Biochemist: The target is the FAD assembly factor SdhE from Rhodospirillales.

Target sequence: MAESLDIRRKRLKLLSHQRGMLETSLLLRAFAERFLPDLNADGLDRYEAVVDALDNDLMDWIVGKTPPPAHIDPGIIEIIKNIRNET

Starting antibody Fv: VH: QVQLVESGPEMRKPGESLKISCKTSGYNLKYFYIAWVRQLPGKGLQWMGIIYPGEGDIRYHPSVQGHVTMSTDSSLTTAYLQWSSLKASDTGIYYCARSLPPGFLIQRFESWGQGTLVTVSS VL: DIQLTQSPDSLAVSLGERATINCKSSQSLLYSDNGRNRLAWYQHKSGQPPKLLFFWASSRASGVSDRFSGSGSGTDFTLTIDNLQAEDVALYYCQHAGADYTNFGQGTKLEIK

Computed backbone of the complex, before any changes:
């Protein structure tokens, strides 16, 4: 059964909180609060790829240690960097 | 820090051409839509259009369609707004603003340039 | 297309009092997918670029004082500024924040009485 966008947003919000690393949990929680309602189906695909990433890889992209790979949307990573700079 | 820095004030006569710029820093221009918003004398803010660099997605407000051209230089992180033939009614302040990446349901403008004053008079 | 009409065009409010600015849309801005309204508010002070205050009608943007609040749904929206301060003197605009197309209300000028 296809997941509705509303159910998908709720699932991704939950997964944004379920991180093993405190900083990635805080950053993805903040992203979900501010931007998750803004995403269409394509945007949710792009965000889910970020949510599925390992915490260490995600932090490496956010701090600029390594660029995100081709399947990770750099626009979403840039927004997360902006959130980090606010805190 | 995300910064948008626009080119300086311009004075022109009707019929002349003009190209103003919006240089961006603190983020990669090609990942975000850029909007142009103007304020004409005695008027409120008017959205002129939006451009996504690198994919060619450009949408204009009908009131400026065919009168202005929006473009980007993705390698130089600069967005442009251009007239081939200015009118006196183009006098106003022109803002660039960073919107959101593809995949979003709304346009919202959290980061703005400082504005470019364009004066068109004889 | 969607038209936004703000009221009043201008208002003067005493320091420490409440300012109320209304925005009416010609069509519902409610987006059924997420149950939120595609409406934003901006503050535009003389000599500065516009500043985003709210999006989705009531979601506060970063750095916006708790004295400000956004409310409303469908076609009727309100920006409220409590405990008015001198630095709140500005033009205020609502925006129909569509993805493909957007526009602003005509603006409301707020002054100290």
């Amino acid at each position: 059964m296809a997941e509705s966008l509303d159910i998908r947003r709720k699932r991704l919000k939950l997964l944004s909180h379920q991180r093993g690393m405190l900083e990635t949990s805080l950053l993805l929680r903040a992203f979900a609060e501010r931007f998750l309602p803004d995403l269409n189906a394509d945007g949710l695909d792009r965000y889910e790829a970020v949510v599925d990433a390992l915490d260490n890889d995600l932090m490496d992209w956010i701090v600029g240690k390594t660029p995100p790979p081709a399947h990770i949307d750099p626009g979403i990573i840039e927004i997360i960097k902006n959130i980090r700079n606010e805190t | 820090q995300v910064q948008l820095v626009e080119s300086g004030p311009e004075m022109r006569k009707p019929g002349e051409s003009l190209k103003i710029s919006c240089k961006t820093s603190g983020y990669n221009l090609k990942y975000f839509y850029i909007a142009w918003v103007r304020q004409l004398p005695g008027k409120g803010l008017q959205w002129m259009g939006i451009i996504y660099p690198g994919e060619g997605d450009i949408r204009y407000h009908p009131s400026v369609q065919g009168h202005v051209t929006m473009s980007t230089d993705s390698s130089l992180t600069t967005a442009y707004l251009q007239w081939s033939s200015l009118k006196a009614s183009d006098t106003g302040i022109y803002y660039c603003a960073r919107s959101l990446p593809p995949g979003f349901l709304i346009q919202r403008f959290e980061s703005w340039g400082q504005g470019t004053l364009v004066t068109v008079s004889s | 297309d969607i038209q936004l009409t703000q009221s009043p065009d201008s208002l003067a409010v005493s320091l420490g009092e409440r300012a109320t600015i209304n925005c009416k849309s010609s069509q519902s801005l409610l987006y059924s997918d997420n149950g939120r309204n595609r409406l934003a508010w901006y503050q535009h002070k003389s000599g500065q670029p516009p500043k985003l205050l709210f999006f989705w009608a009531s979601s506060r943007a970063s750095g916006v004082s708790d004295r400000f609040s956004g409310s409303g749904s469908g076609t009727d929206f309100t920006l409220t500024i409590d405990n008015l301060q001198a630095e709140d003197v500005a033009l205020y605009y609502c925006q129909h924040a569509g993805a493909d197309y957007t526009n602003f209300g005509q603006g409301t000028k707020l002054e100290i009485k």

Structural biologist: All structures and binding effects here are computed predictions, not measurements.

Biochemist: Numbering each chain sequentially, with H: for heavy, L: for light and no prefix for the target, what do H:P101Q and H:E110D do in CDR-H3?

Structural biologist: This design badly underperforms the start in silico. Originally H:P101 rests against G75 and I79, and H:E110 forms a salt bridge with R34. Afterward the complex cannot be modelled reliably, and neither swap can be blamed individually.

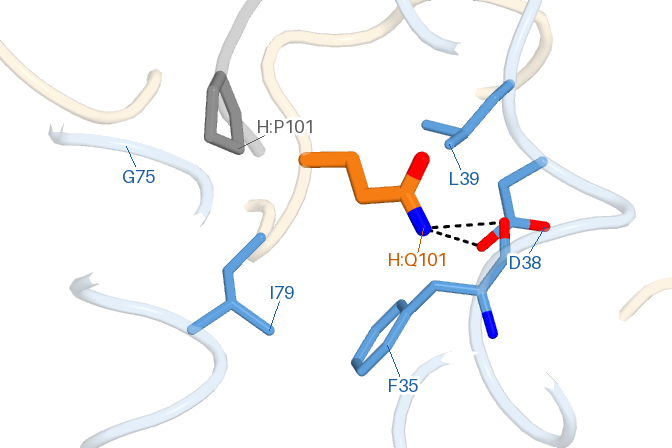
H:P101Q near F35, D38, L39, G75 and I79, with the old side chain gray, the new orange and target residues blue. Each close-up shows one of several predicted models, with close polar atoms joined by dashes; a bond that most other predictions lack is treated as absent in the text.

Biochemist: What about H:E110W?

Structural biologist: Predicted affinity is about unchanged. Tryptophan trades the R34 salt bridge for packing against F35, while H:L100 loses its F35 contact and H:R98 its hydrogen bond to N82. The gain may offset the losses.

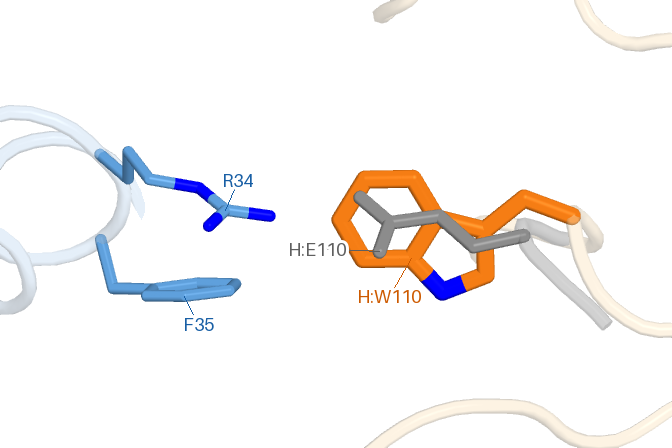
H:E110W with R34 and F35.

Biochemist: And H:Y27E, in CDR-H1?

Structural biologist: It outperforms the start in silico and becomes the best design so far. Tyrosine lies against E78, whereas glutamate makes no lasting contact, and the hydrogen bond from H:R98 to N82 disappears. These contacts don't explain the gain.

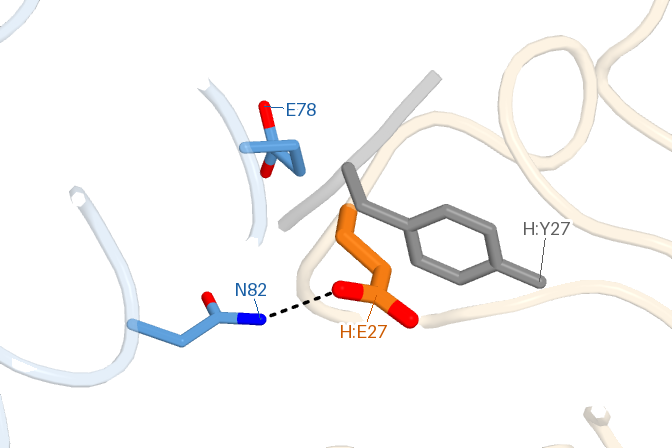
H:Y27E with E78 and N82.

Biochemist: With H:E27 in place, how does H:P102Y fare in CDR-H3?

Structural biologist: Predicted affinity is much lower. Proline only grazes R46 and D73, while tyrosine hydrogen-bonds to D42 and presses against R46. Since added contacts don't rescue it, proline's rigidity may matter for shaping the loop.

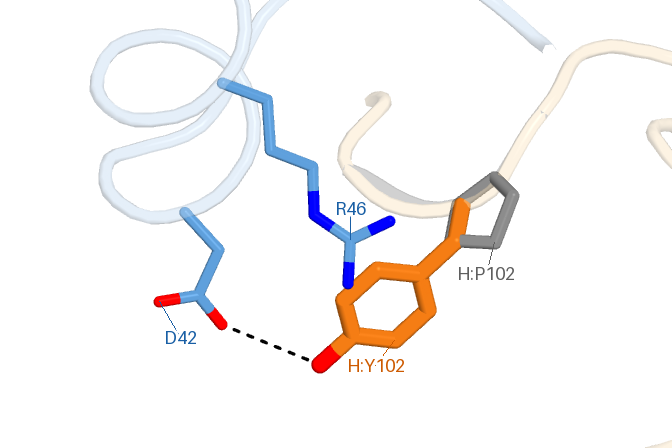
H:P102Y with D42 and R46.

Biochemist: What happens with H:R108W, in the same loop?

Structural biologist: That swap is expected to hurt a great deal. Arginine lies against F35 and forms a salt bridge with D38. Tryptophan merely packs against D38, although H:P102 gains contact with R46. The broad, rigid ring may fit poorly here.

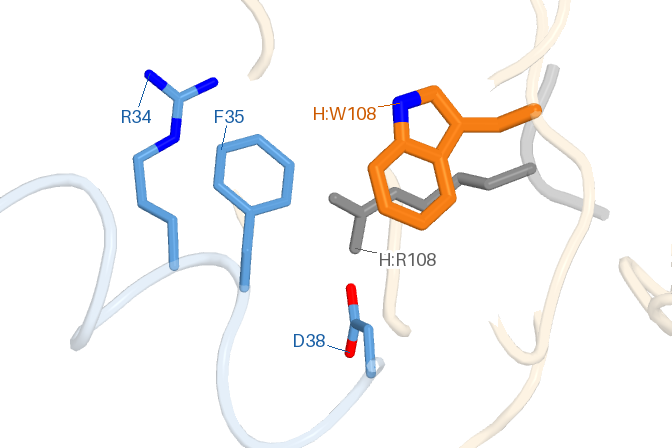
H:R108W with R34, F35 and D38.

Biochemist: Suppose we combine H:F104I and H:L105T?

Structural biologist: The pair underperforms by a wide margin in silico. H:F104 nestles among F35, D38, L39 and I79, but isoleucine just brushes D38 and N40. Threonine keeps H:L105's backbone hydrogen bond to D38 but loses L39. Reduced hydrophobic burial is the likely cost, though the swaps aren't separated.

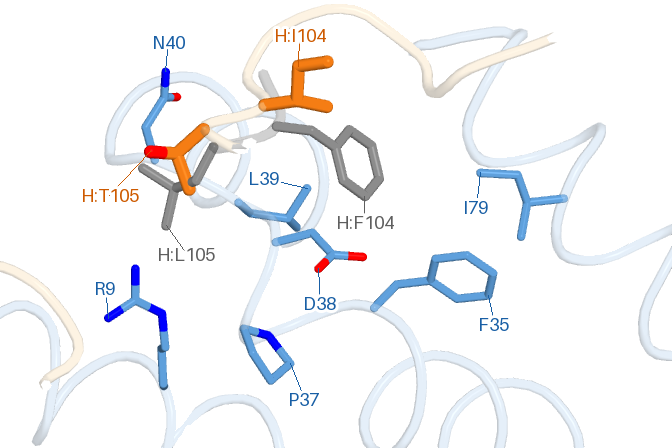
H:F104I and H:L105T with F35, D38, L39, N40 and I79.

Biochemist: How about H:L100F, also in CDR-H3?

Structural biologist: Predicted affinity holds level. Leucine hardly reaches F35 in the best design so far, and phenylalanine packs against it. The ring fits, but that contact alone seems insufficient.

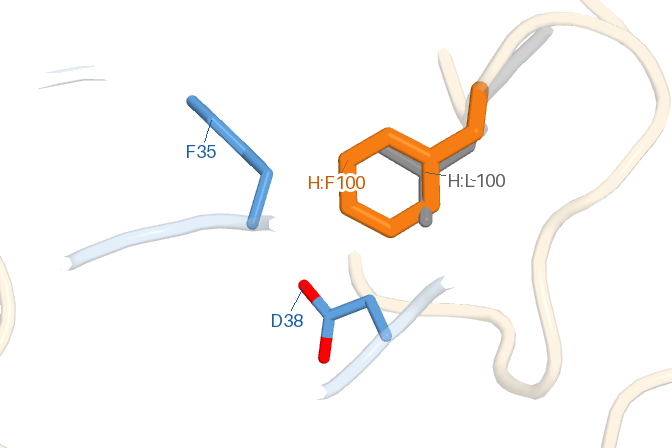
H:L100F with F35 and D38.

Biochemist: What does L:D33W do in CDR-L1?

Structural biologist: It is expected to hurt. Aspartate sits against L5, while tryptophan contacts D6 and R9 on the same helix. A small acid may suit this charged patch better, since it pairs with R9 in the starting model.

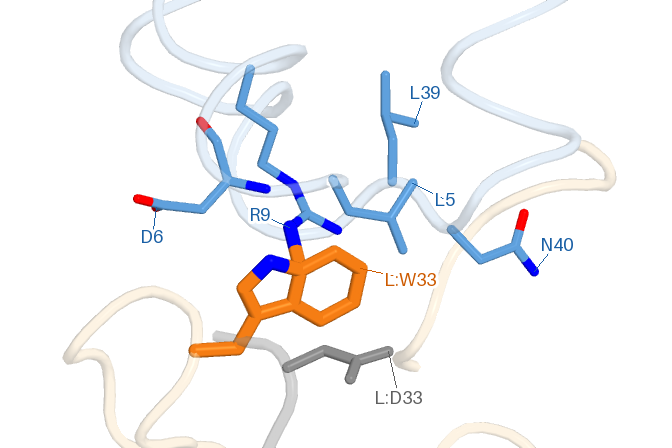
L:D33W with L5, D6 and R9.

Biochemist: And H:R108K?

Structural biologist: The design performs about equally in silico. Lysine stays positive but loses the D38 salt bridge and scarcely meets F35. That suggests the lost bridge alone doesn't account for tryptophan's result.

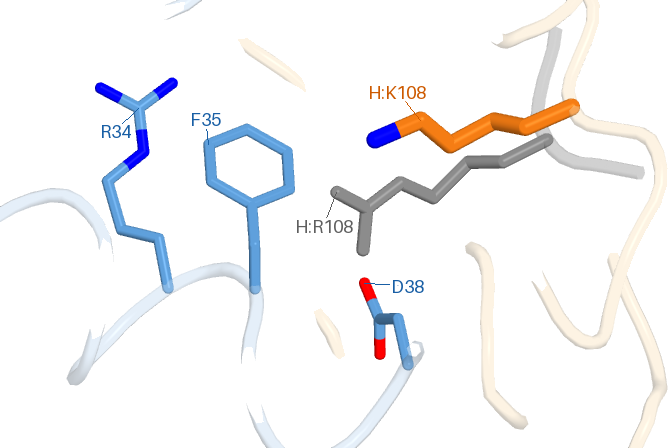
H:R108K with R34, F35 and D38.

Biochemist: What comes of H:G103P, in CDR-H3?

Structural biologist: Predicted affinity is lower. Proline preserves glycine's backbone hydrogen bond with N40 and adds contact with G43 and R46. However, H:P101 comes away from G75 and I79, so the constrained backbone may shift the loop unfavorably.

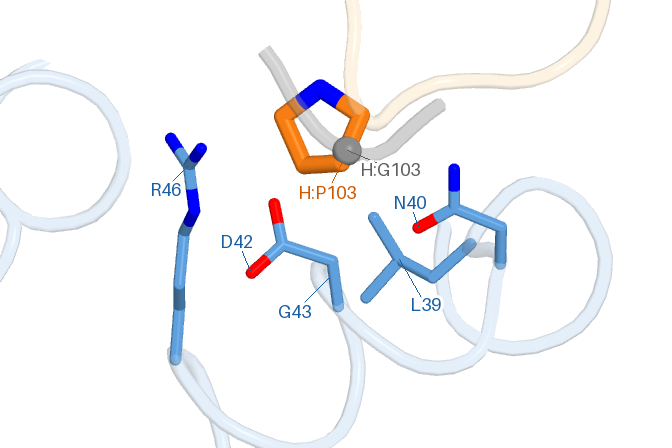
H:G103P with N40, G43 and R46.

Biochemist: What about H:L100Y together with H:G103F?

Structural biologist: This design outperforms in silico, and both swaps carry forward. Tyrosine reaches F35 and I79, improving on leucine's glancing contact. Phenylalanine retains the N40 backbone bond and settles among L39, D42, G43, R46, D73 and I76, apparently filling space that glycine leaves empty. H:P101 loses G75. This comparison alone cannot divide the credit.

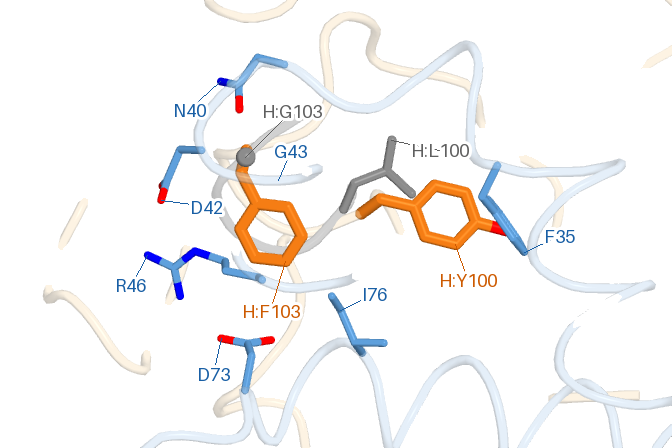
H:L100Y and H:G103F with F35, N40, D42, G43, R46, D73 and I76.

Biochemist: What if H:F103G follows, leaving H:Y100 in place?

Structural biologist: Predicted affinity is lower. The N40 backbone bond survives and H:P101 regains G75, but all the ring's packing vanishes. This isolates a contribution from H:F103, probably through burial between the target's helices, so phenylalanine stays.

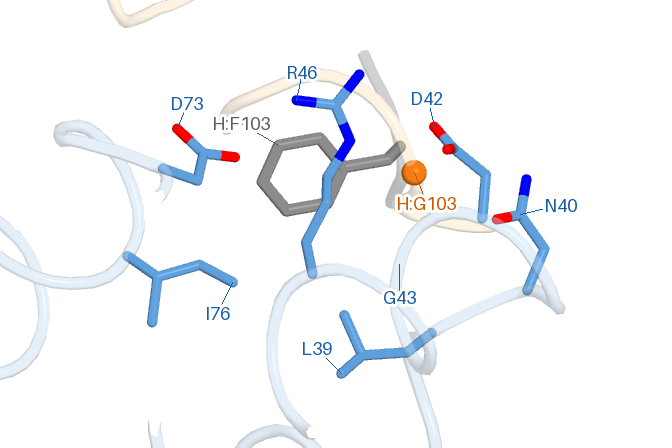
H:F103G with L39, N40, D42, G43, R46, D73 and I76.

Biochemist: How does the framework swap L:F55W compare?

Structural biologist: It is expected to make little difference. Phenylalanine skims R34, and tryptophan skims both R34 and D38, while L:D33 loses a salt bridge to R9. The position seems too peripheral for a larger ring to matter.

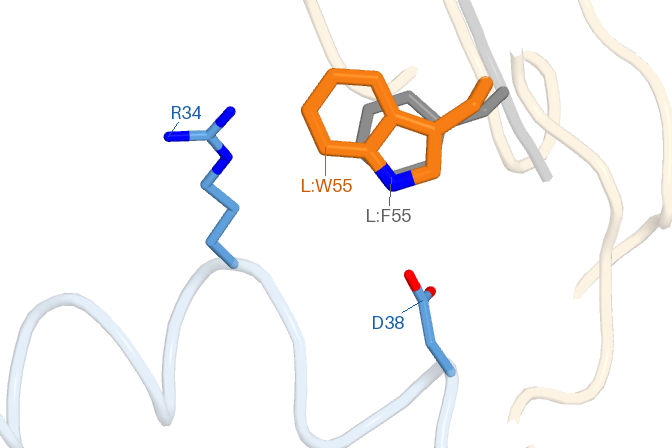
L:F55W with R34 and D38.

Biochemist: And H:R108I?

Structural biologist: It roughly matches the best design so far in silico. Arginine's D38 salt bridge, F35 packing and hydrogen bond to the R34 backbone all go, and isoleucine only brushes R34. Contacts with P37 and I79 are lost elsewhere, but H:Y100 now hydrogen-bonds to R34 and L:F55 leans on it, perhaps compensating. Positive charge appears dispensable here.

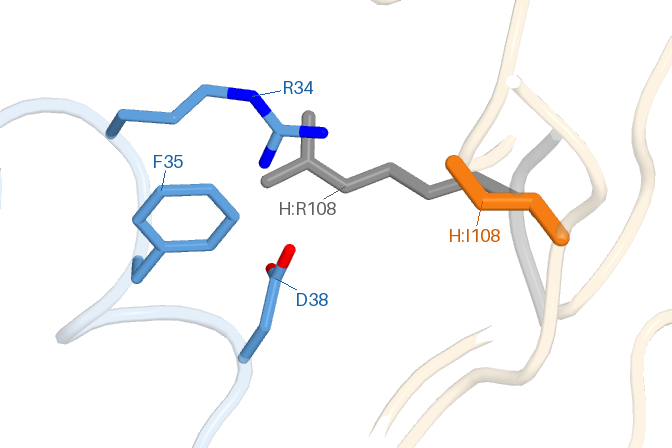
H:R108I with R34, F35 and D38.

Biochemist: What do H:F103L and H:F104I do together?

Structural biologist: Predicted affinity is far lower. Leucine keeps only L39 and I76 from H:F103's partners and loses the N40 backbone bond. Isoleucine retains F35, D38 and I79 but gives up L39, and CDR-H1 loses contacts with G75 and I79. Smaller aliphatic groups seem to fill this surface less well, though each swap's share is unknown.

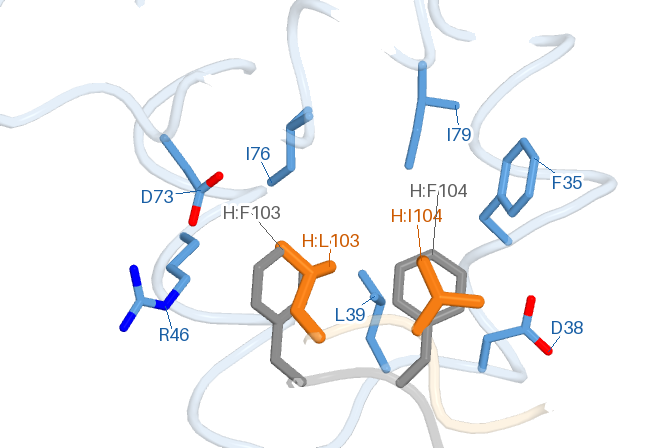
H:F103L and H:F104I with F35, D38, L39, R46, D73, I76 and I79.

Biochemist: How does H:Y100I fare?

Structural biologist: It is expected to hurt severely. Tyrosine spans F35 and I79, while isoleucine holds neither. H:F32 also leaves E78 and I79, and H:I106 leaves D38. Leucine is tolerated in earlier designs, so branching next to the backbone may matter as well as reach.

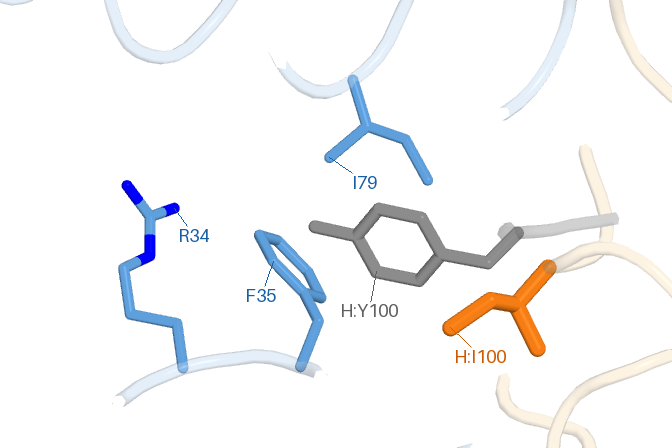
H:Y100I with R34, F35 and I79.

Biochemist: And H:E27Y, restoring the original residue?

Structural biologist: Predicted affinity is higher, and the swap is kept. In this background glutamate hydrogen-bonds to N82, while tyrosine only grazes E78 and N82. Its neighbors gain hydrogen bonds, however: the H:G26 backbone and H:R98 to N82, and the H:N28 backbone to E78. The benefit looks indirect. Since the opposite swap is favored earlier, the preference may depend on CDR-H3.

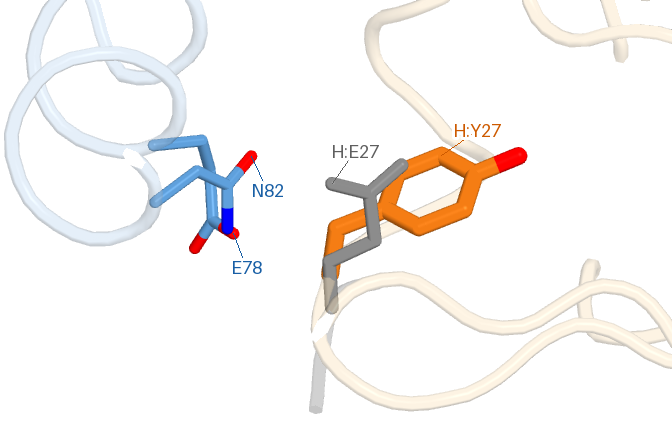
H:E27Y with E78 and N82.

Biochemist: Which design is best overall?

Structural biologist: That one, which differs from the start only by H:L100Y and H:G103F. It far outperforms the start in silico, with a confidently predicted interface.

Its sequence: VH: QVQLVESGPEMRKPGESLKISCKTSGYNLKYFYIAWVRQLPGKGLQWMGIIYPGEGDIRYHPSVQGHVTMSTDSSLTTAYLQWSSLKASDTGIYYCARSYPPFFLIQRFESWGQGTLVTVSS VL: DIQLTQSPDSLAVSLGERATINCKSSQSLLYSDNGRNRLAWYQHKSGQPPKLLFFWASSRASGVSDRFSGSGSGTDFTLTIDNLQAEDVALYYCQHAGADYTNFGQGTKLEIK

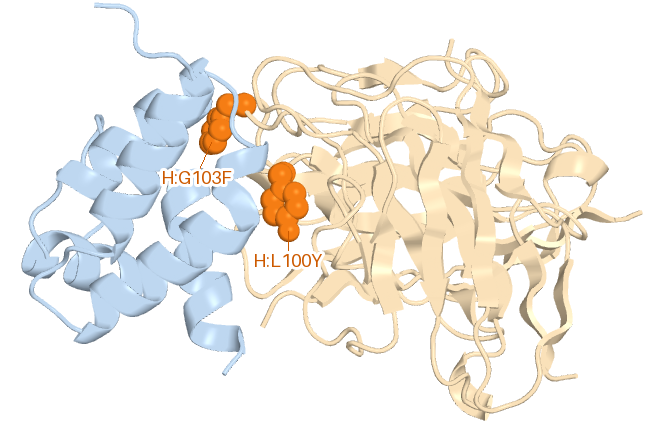
The whole final complex, with the target pale blue, the binder pale orange and side chains differing from the start as orange spheres.

Biochemist: So what does this target want from a binder?

Structural biologist: The predictions favor an aromatic CDR-H3: H:Y100 across F35 and I79, H:F103 among L39, G43, R46 and I76, and probably H:F104 against F35, L39 and I79. Backbone hydrogen bonds from H:F103 to N40 and H:L105 to D38 accompany that packing. Around it, CDR-H1 covers P74, G75, E78 and N82, and the light chain meets L5, P37 and D38.

They also favor keeping H:P102 and the small, acidic L:D33, and retaining H:P101 is prudent. The salt bridges from H:R108 and H:E110 appear replaceable, and the choice at H:27 seems to depend on context. The models argue against tryptophan at H:108 or L:33, tyrosine at H:102, isoleucine at H:100, proline or glycine at H:103, and shrinking H:F104 together with either neighbor.